Antibody variants against a bacterial putative pterin-4-alpha-carbinolamine dehydratase

The target, a putative pterin-4-alpha-carbinolamine dehydratase: MSSLSSENCVEMTSGAKLCPTDEAKSYKGEIPDWHIIFDGMEKLERTFEFDSFAKALEFTNKIGDEAENQGHHPKLITEWGKTTVTWWTHFLGGLHKNDFIMAARTDSLAEKKSC

The starting antibody Fv (chains numbered sequentially; H: marks heavy, L: light, and target residues have no prefix): VH: EVQLVESGGGLVQPGGSLRLSCAASGFTSDFDAMNWVRQAPGKGLEWVGEIVLYEGRVTTHYAESVKGRFTISRDDSKNSLYLQMNSLKTEDTAVYYCARVDIVFDSSGPDKYKKIPWGQGTTVTVSS VL: DIVMTQTPLSLSVTPGQPASISCKSSQSLLDINGINYLNWVLQKPGQSPQRLIYEASNRDSGVPDRFSGSGSGTDFTLKISRVEAEDVGVYYCMQDLEFWTFGQGTKLEIK

Here is the predicted structure of the unmutated complex.
């Protein structure tokens, strides 16, 4: 059971900090399918696959709604049959706890298969 | 260049209200933090509070000495920061500065660097 | 709250001589990424404050290299290798780890 997916993003202050290394390692264990990539700074990225463009776009919109609700926003790339999701905190230059929270919430949105 | 200009200072009686403004030039970031700092006559600098804009959401924080009496707000369409001061006390007499935390990204260097421009200040005098 | 304590509170220096100002914080200002959230701010007579040093040791743009900052954690020092007449004013240390807190200030005067 992922505790991150039930957490809300925290509000940003001018004193916000990058996620401590030991905590980041623990959080990464809750989101094992995400990759930490380097693109100017560390980012969390995962590609989700679908059997149509319409399904990929629907997933993109679900993530968009969640991002608006939580006040933290990703990079989204939607292609035929896949959506790539990237989380990071730009003004911090890397990963904040909110990035791990949103990655876990993204996984939960993808796992809702009752359709 | 970021420039900050405070205005709205003046003489007010204890228990009164006053609204300070800080005009800022341009916003170019999805993160923006503005601070109010005051300096009583002959004294040091004292932080009053902050307002942070992050991806469309606004949060505020205040020093204990002003909580419940002061409110920081912003109007992005006017590039302005406001300090609403209510229930003023004589100890609120000070020069009030706004200061901005600008995050500057350098394409050839580190992604994060803070600049802190300060305004020139506006004077508030609270006396009977 | 983080308390910042400066020593000395007043300093009188002969032109061309060095000056040193100490700042102590009640809590470590060093984050897990090795960054110290400690700034040095100068307020010259009749002027607004301006930052000289950020992250304990980095000079802001346009700050002469006679100014240097050092220290980590809870103990920080600002040094001026050769004081000039234009250096007069009040020097504050300021933490920006958890909101902002200023030291009491150190007034620098020329003898």
């Amino acid at each position: 059971m992922s505790s991150l997916s039930s957490e809300n993003c925290v509000e940003m202050t001018s004193g916000a900090k990058l996620c401590p290394t030991d905590e980041a390692k623990s959080y990464k264990g809750e989101i094992p399918d995400w990759h930490i990539i380097f693109d100017g700074m560390e980012k969390l990225e995962r590609t989700f696959e679908f059997d149509s463009f319409a399904k990929a776009l629907e997933f993109t919109n679900k993530i968009g709604d969640e991002a608006e609700n939580q006040g933290h926003h990703p990079k989204l790339i939607t292609e035929w049959g896949k959506t790539t999701v990237t989380w990071w905190t730009h003004f911090l230059g890397g990963l904040h706890k909110n990035d791990f929270i949103m990655a876990a919430r993204t996984d939960s949105l993808a796992e809702k298969k009752s359709c | 260049e970021v420039q900050l200009v405070e205005s709205g200072g003046g003489l007010v009686q204890p228990g009164g209200s006053l609204r300070l403004s800080c005009a800022a030039s341009g916003f170019t970031s999805d993160f923006d933090a503005m601070n109010w700092v005051r300096q009583a006559p002959g004294k040091g600098l004292e932080w009053v509070g902050e307002i942070v804009l992050y991806e469309g959401r606004v949060t505020t924080h205040y020093a204990e000495s002003v909580k419940g009496r002061f409110t920081i707000s912003r109007d992005d369409s006017k590039n302005s920061l406001y300090l609403q001061m209510n229930s003023l006390k004589t100890e609120d007499t000070a020069v009030y500065y706004c200061a901005r935390v600008d995050i500057v990204f350098d394409s050839s260097g580190p992604d994060k660097y803070k600049k802190i421009p300060w305004g020139q200040g506006t004077t508030v005098t609270v006396s009977s | 709250d983080i308390v910042m304590t400066q020593t000395p509170l007043s300093l009188s220096v002969t032109p061309g001589q060095p000056a040193s100002i100490s700042c102590k914080s009640s809590q470590s200002l060093l984050d897990i990424n090795g960054i110290n959230y400690l700034n040095w701010v100068l307020q010259k007579p009749g002027q607004s404050p301006q930052r000289l040093i950020y992250e304990a040791s980095n000079r802001d743009s346009g700050v002469p290299d006679r100014f240097s900052g050092s220290g980590s954690g809870t103990d920080f020092t600002l040094k001026i290798s050769r004081v000039e007449a234009e250096d007069v004013g009040v020097y504050y240390c300021m933490q920006d780890l958890e909101f902002w807190t200023f030291g009491q200030g150190t007034k620098l005067e020329i003898k």

All structures and outcomes here were computed, and none was confirmed by experiment.

1. The first candidate combined R to S at position H:57, F to T at H:105 and N to M at L:33. H:R57 had hydrogen-bonded to the backbone of E68 and N69 and touched G71, H:F105 had rested on H90, and L:N33 had grazed L18. One would expect this variant to bind far more weakly than the starting design. L:M33 settled against L18, but neither new heavy-chain residue kept a steady contact. Those losses probably outweighed the gain, and the start remained the current lead.

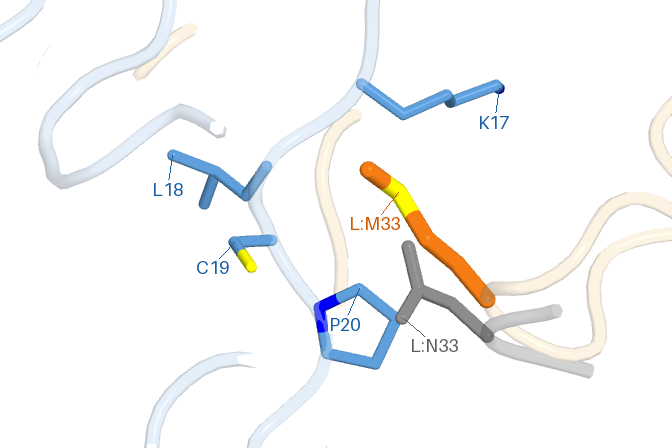
N to M at L:33 near K17, L18 and P20, with the old binder overlaid on the new pose (old side chain gray, new orange, target blue). Here and below, any dashes link polar atoms that lie close in one sampled model; only those that persist from model to model count as bonds in the text.

2. Next came E to D at H:50, Y to W at H:54 and E to D at H:55. The originals had hydrogen-bonded to S14, H72 and H73 respectively, with H:Y54 also lying against M12 and F91. The prediction was a large affinity loss. The antibody could not be placed reliably, so its new contacts were unknown. Shortening two acids while enlarging a ring may have spoiled the fit.

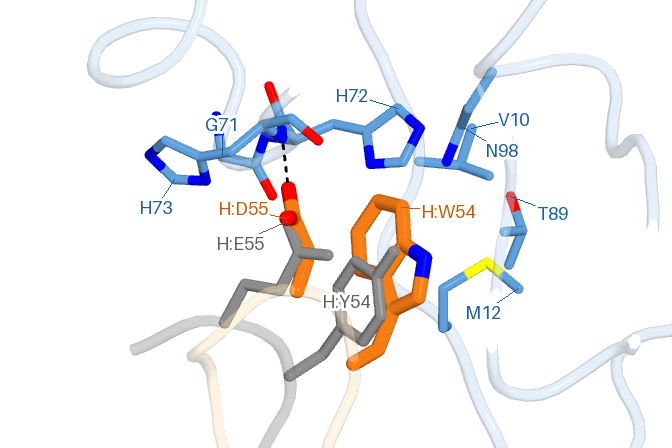
Y to W at H:54 and E to D at H:55, with M12, H72 and H73.

3. This candidate changed K to L at H:112, where lysine had leaned on L92. With this replacement, binding would probably be about the same. Leucine met L92 too, suggesting that the contact relied on hydrocarbon more than charge. The change was not kept.

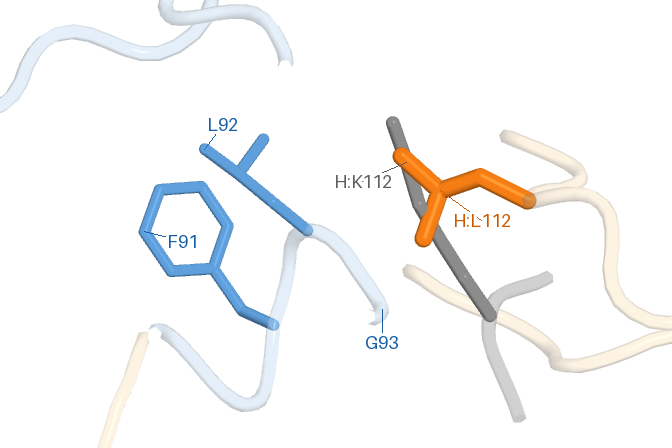
K to L at H:112, beside F91, L92 and G93.

4. E to G at H:55 replaced a glutamate that had packed against H73 and hydrogen-bonded to its backbone and side chain. One would expect weaker binding than with the current lead. Glycine only brushed G71 and H73. With no side chain, it could not supply those bonds, and new packing between H:Y54 and H72 apparently did not compensate.

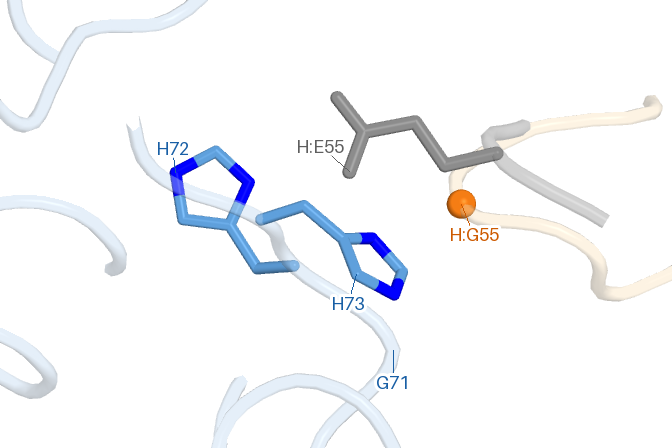
E to G at H:55, beside G71, H72 and H73.

5. This candidate paired R to Q at H:57 with T to I at H:59. Arginine had bonded to the E68 and N69 backbone and touched G71, while threonine had rested on E11. Predicted affinity fell sharply. Glutamine touched G71 and bonded to its backbone instead, and isoleucine stayed on E11. H:A33 gained contact with S14, as did H:E55 with H72. Losing arginine's reach or putting a greasy group beside an acid could have been responsible, but the two were not separated.

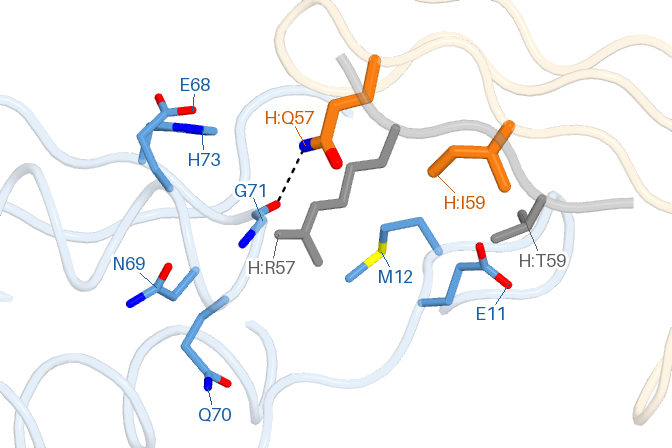
R to Q at H:57 and T to I at H:59, with E11, E68, N69 and G71.

6. The replacements here were E to Q at H:55, P to G at H:110 and K to V at H:112. Glutamate had bonded to H73, proline had lacked a steady partner, and lysine had touched L92. With these changes, binding would probably improve, and the candidate became the current lead. Glutamine preserved the H73 contacts, glycine formed a backbone-to-backbone hydrogen bond with G40, and valine only skimmed F91, L92 and G93. Glycine's flexibility may have let the loop approach G40, though no single replacement could be credited.

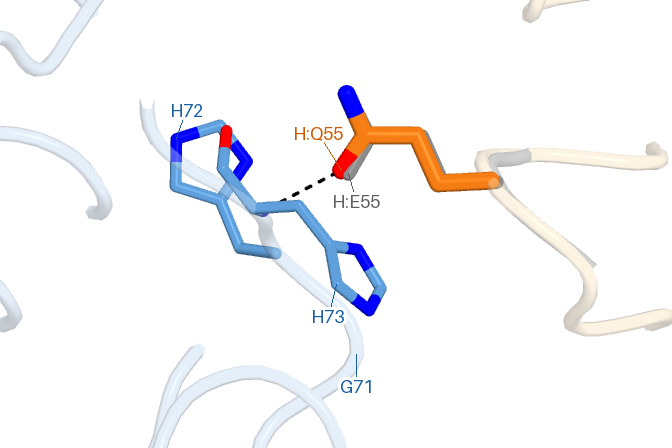
E to Q at H:55, with G71, H72 and H73.

7. G to W at H:109 came with L to E at L:97. Glycine had lightly touched G40 and M41, and leucine G15 and K17. One would expect this variant to bind about as tightly as the current lead, which stayed in place. Tryptophan found no lasting partner and glutamate merely grazed K17, so neither seemed to add much.

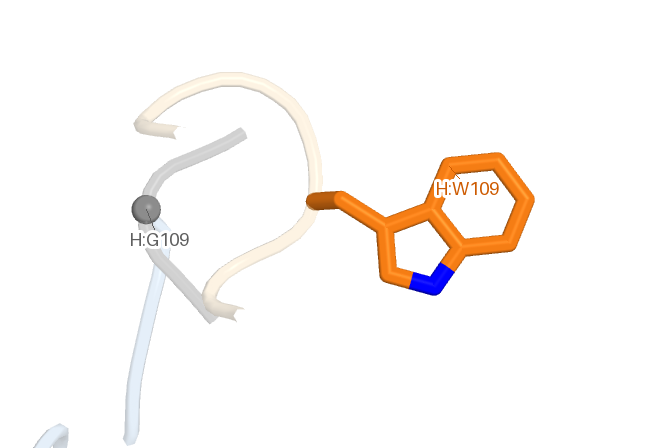
G to W at H:109, with the old binder overlaid on the new pose and no target residue close enough to draw.

8. This candidate joined Y to R at H:54 with D to E at L:96. Tyrosine had nestled against M12, H72 and F91 and bonded to H72, while aspartate had brushed G15. The result was a large predicted loss of affinity, with no dependable model of the complex. Both candidates that replaced H:Y54 fared badly, hinting that its ring and hydroxyl suited this partly greasy, partly polar spot, although both carried other changes.

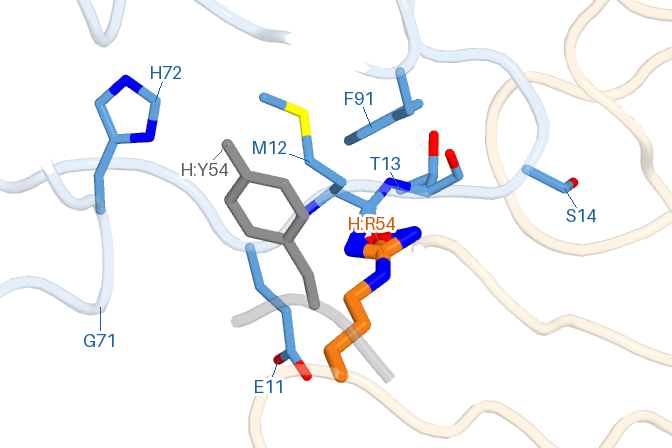
Y to R at H:54, with M12, H72 and F91.

9. L to D at L:97 altered the leucine that lay just within reach of G15 and K17. Binding would probably be improved, and this candidate became the current lead. Aspartate made a salt bridge and a backbone hydrogen bond with K17, while L:D31 lost its contact there. Charge pairing was the likely benefit. Geometry seemed to matter too, since the longer glutamate in candidate 7 had formed no such bridge.

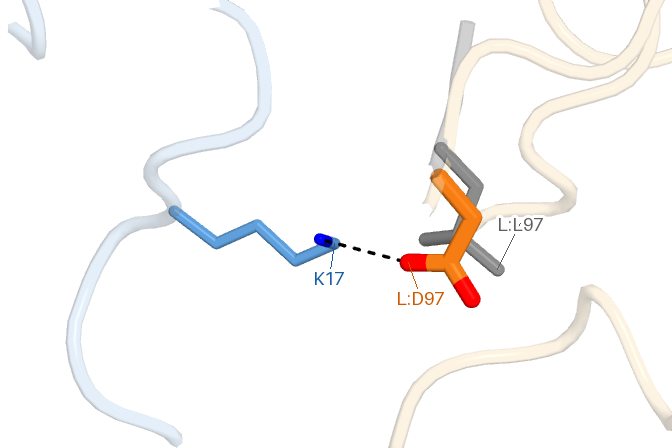
L to D at L:97, beside K17.

10. Next were F to H at H:105 and G to T at H:110. Phenylalanine had rested on H90, and glycine had bonded to the G40 backbone. One would expect about the same binding as the current lead, so neither was kept. Histidine stayed against H90 and added a bond to its backbone, whereas threonine only skimmed F38 and G40. The gain and loss may have cancelled, or both may have mattered little.

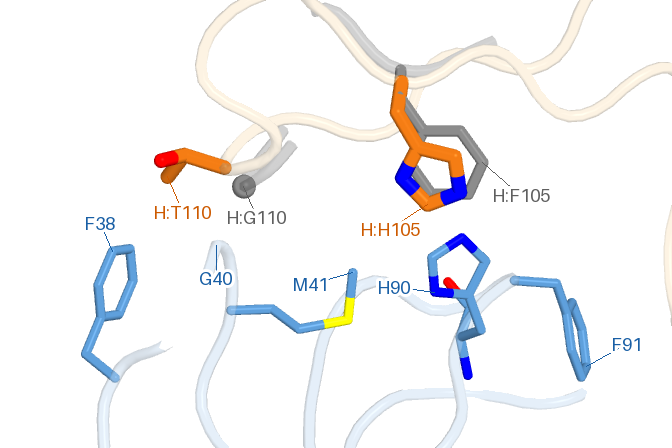
F to H at H:105 and G to T at H:110, with F38, G40 and H90.

11. This candidate combined R to L at H:57, Y to D at L:37 and D to S at L:97. Arginine had engaged E68, N69 and G71, tyrosine had lain against K17, and aspartate had paired with that lysine's charge. Predicted affinity was roughly level, and the current lead stood. Leucine and serine made no steady contacts, but L:D37 took over the salt bridge. H:T59 bonded to E11, and H:F31 reached T13 and S14 as H:V52 left T13. These shifts may have offset the missing arginine.

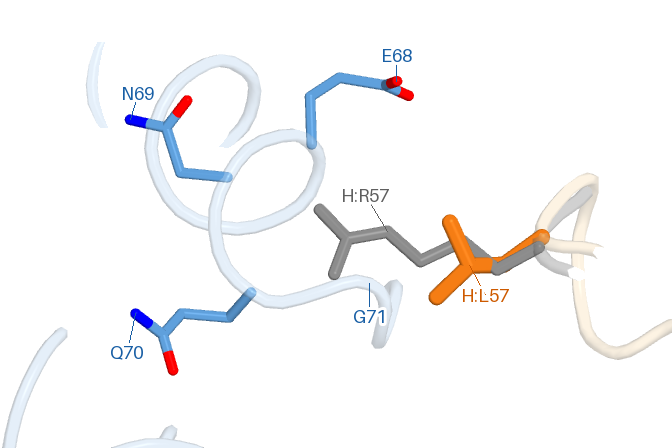
R to L at H:57, with E68, N69 and G71.

12. I to F at H:103 came with V to L at H:112. Isoleucine had packed against F91, and valine had grazed F91, L92 and G93. With both replacements, binding would probably be stronger, making this the current lead. Phenylalanine spanned S14, F91 and L92, and leucine sat against L92. H:F31 gained T13, H:V101 gained S14 and H:T59 bonded to E11, while H:F105 left H90 and L:D97 lost its backbone bond to K17. Together, the larger side chains likely covered the hydrophobic patch more fully.

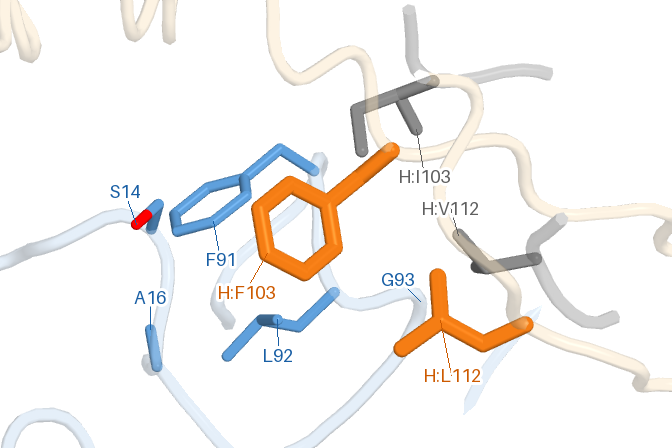
I to F at H:103 and V to L at H:112, with S14, F91 and L92.

13. This candidate paired F to Y at H:103 with Y to H at L:37. The phenylalanine had contacted S14, F91 and L92, and the tyrosine K17. One would expect it to bind more weakly than the current lead. H:Y103 kept F91 and bonded to the S14 backbone but lost L92, while L:H37 still touched K17. The H:T59 bond to E11 and H:V101 packing on S14 also disappeared. Accommodating the hydroxyl may have disturbed the packing, though the histidine could have contributed.

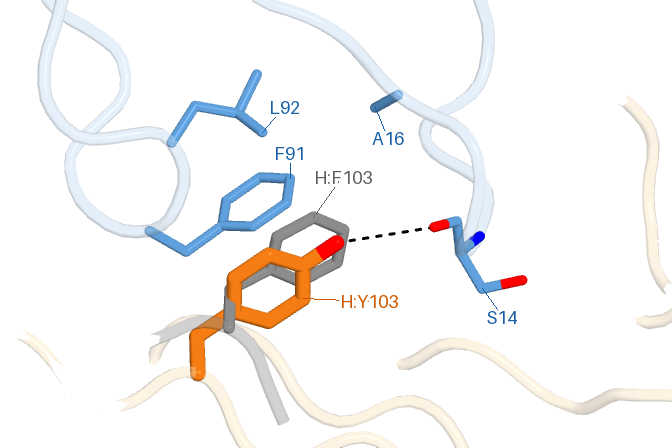
F to Y at H:103, with S14, F91 and L92.

14. F to M at H:105 replaced a ring that by now lay against M41 and G93. The prediction was near parity in affinity, and the change was not adopted. Methionine kept only G93, suggesting that neither the ring nor the M41 contact was essential.

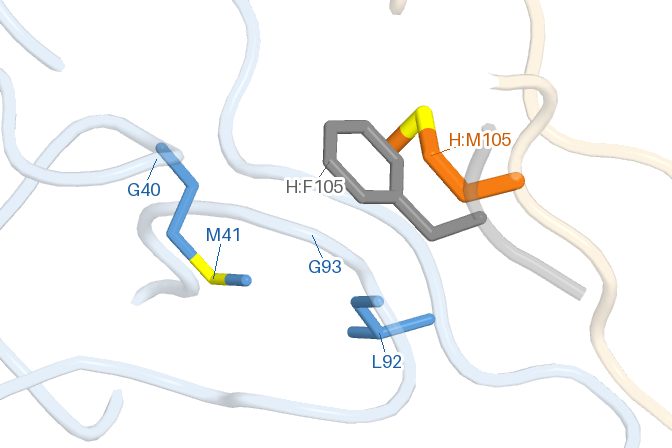
F to M at H:105, with M41 and G93.

15. F to L at H:103 came with S to N at H:107. Phenylalanine had spanned S14, F91 and L92, and serine had brushed G40. With these replacements, binding would probably be compromised. Leucine reached only F91, and asparagine had no stable partner. H:F105 regained H90, but the H:F31 contact with T13, the H:T59 bond to E11 and the H:V101 contact with S14 were lost. Leucine, like isoleucine earlier, seemed too small to span the patch, although it was not tested alone.

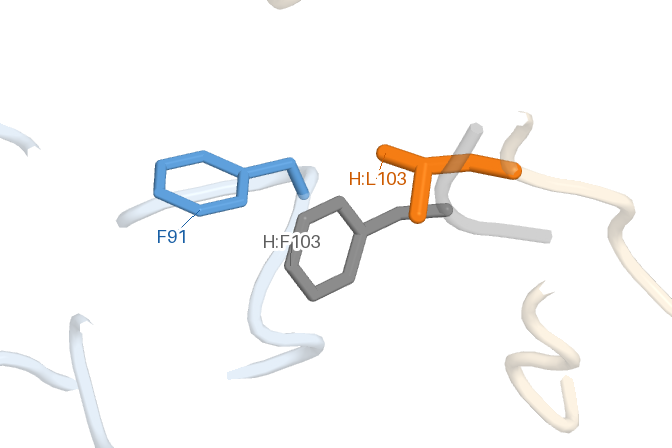
F to L at H:103 beside F91, with the old binder overlaid on the new pose.

Candidate 12 was the best overall, with a confidently modelled interface and far better predicted binding than the start. It carried H:Q55, H:F103, H:G110, H:L112 and L:D97.

Its sequence: VH: EVQLVESGGGLVQPGGSLRLSCAASGFTSDFDAMNWVRQAPGKGLEWVGEIVLYQGRVTTHYAESVKGRFTISRDDSKNSLYLQMNSLKTEDTAVYYCARVDFVFDSSGGDLYKKIPWGQGTTVTVSS VL: DIVMTQTPLSLSVTPGQPASISCKSSQSLLDINGINYLNWVLQKPGQSPQRLIYEASNRDSGVPDRFSGSGSGTDFTLKISRVEAEDVGVYYCMQDDEFWTFGQGTKLEIK

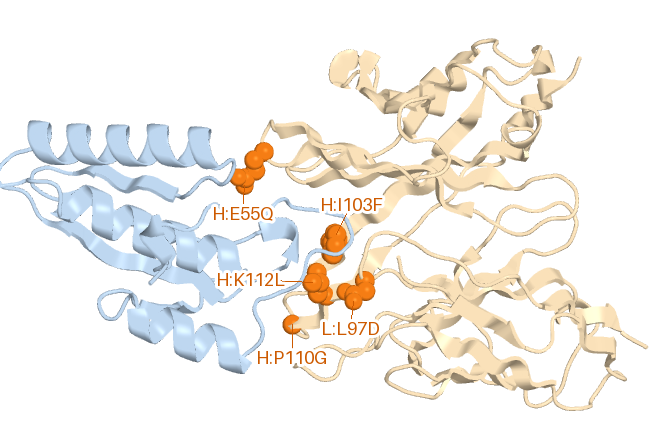
The final complex, with the target pale blue, the binder pale orange and side chains that differ from the start as orange spheres.

The predictions favored hydrophobic cover over F91 and L92, with phenylalanine at H:103 and leucine at H:112, plus tyrosine at H:54 against M12, H72 and F91. Around that core, they favored well-placed polar groups: glutamate at H:50 for S14, a hydrogen-bonding side chain such as glutamine at H:55 for H73, and aspartate at L:97 for K17. Arginine at H:57, reaching the N69 backbone, looked worth keeping unless other contacts compensated, while H:105 was more forgiving. The models argued against stripping the side chain from H:55 and, less directly, against replacing H:Y54 or giving H:103 a smaller side chain or an added hydroxyl.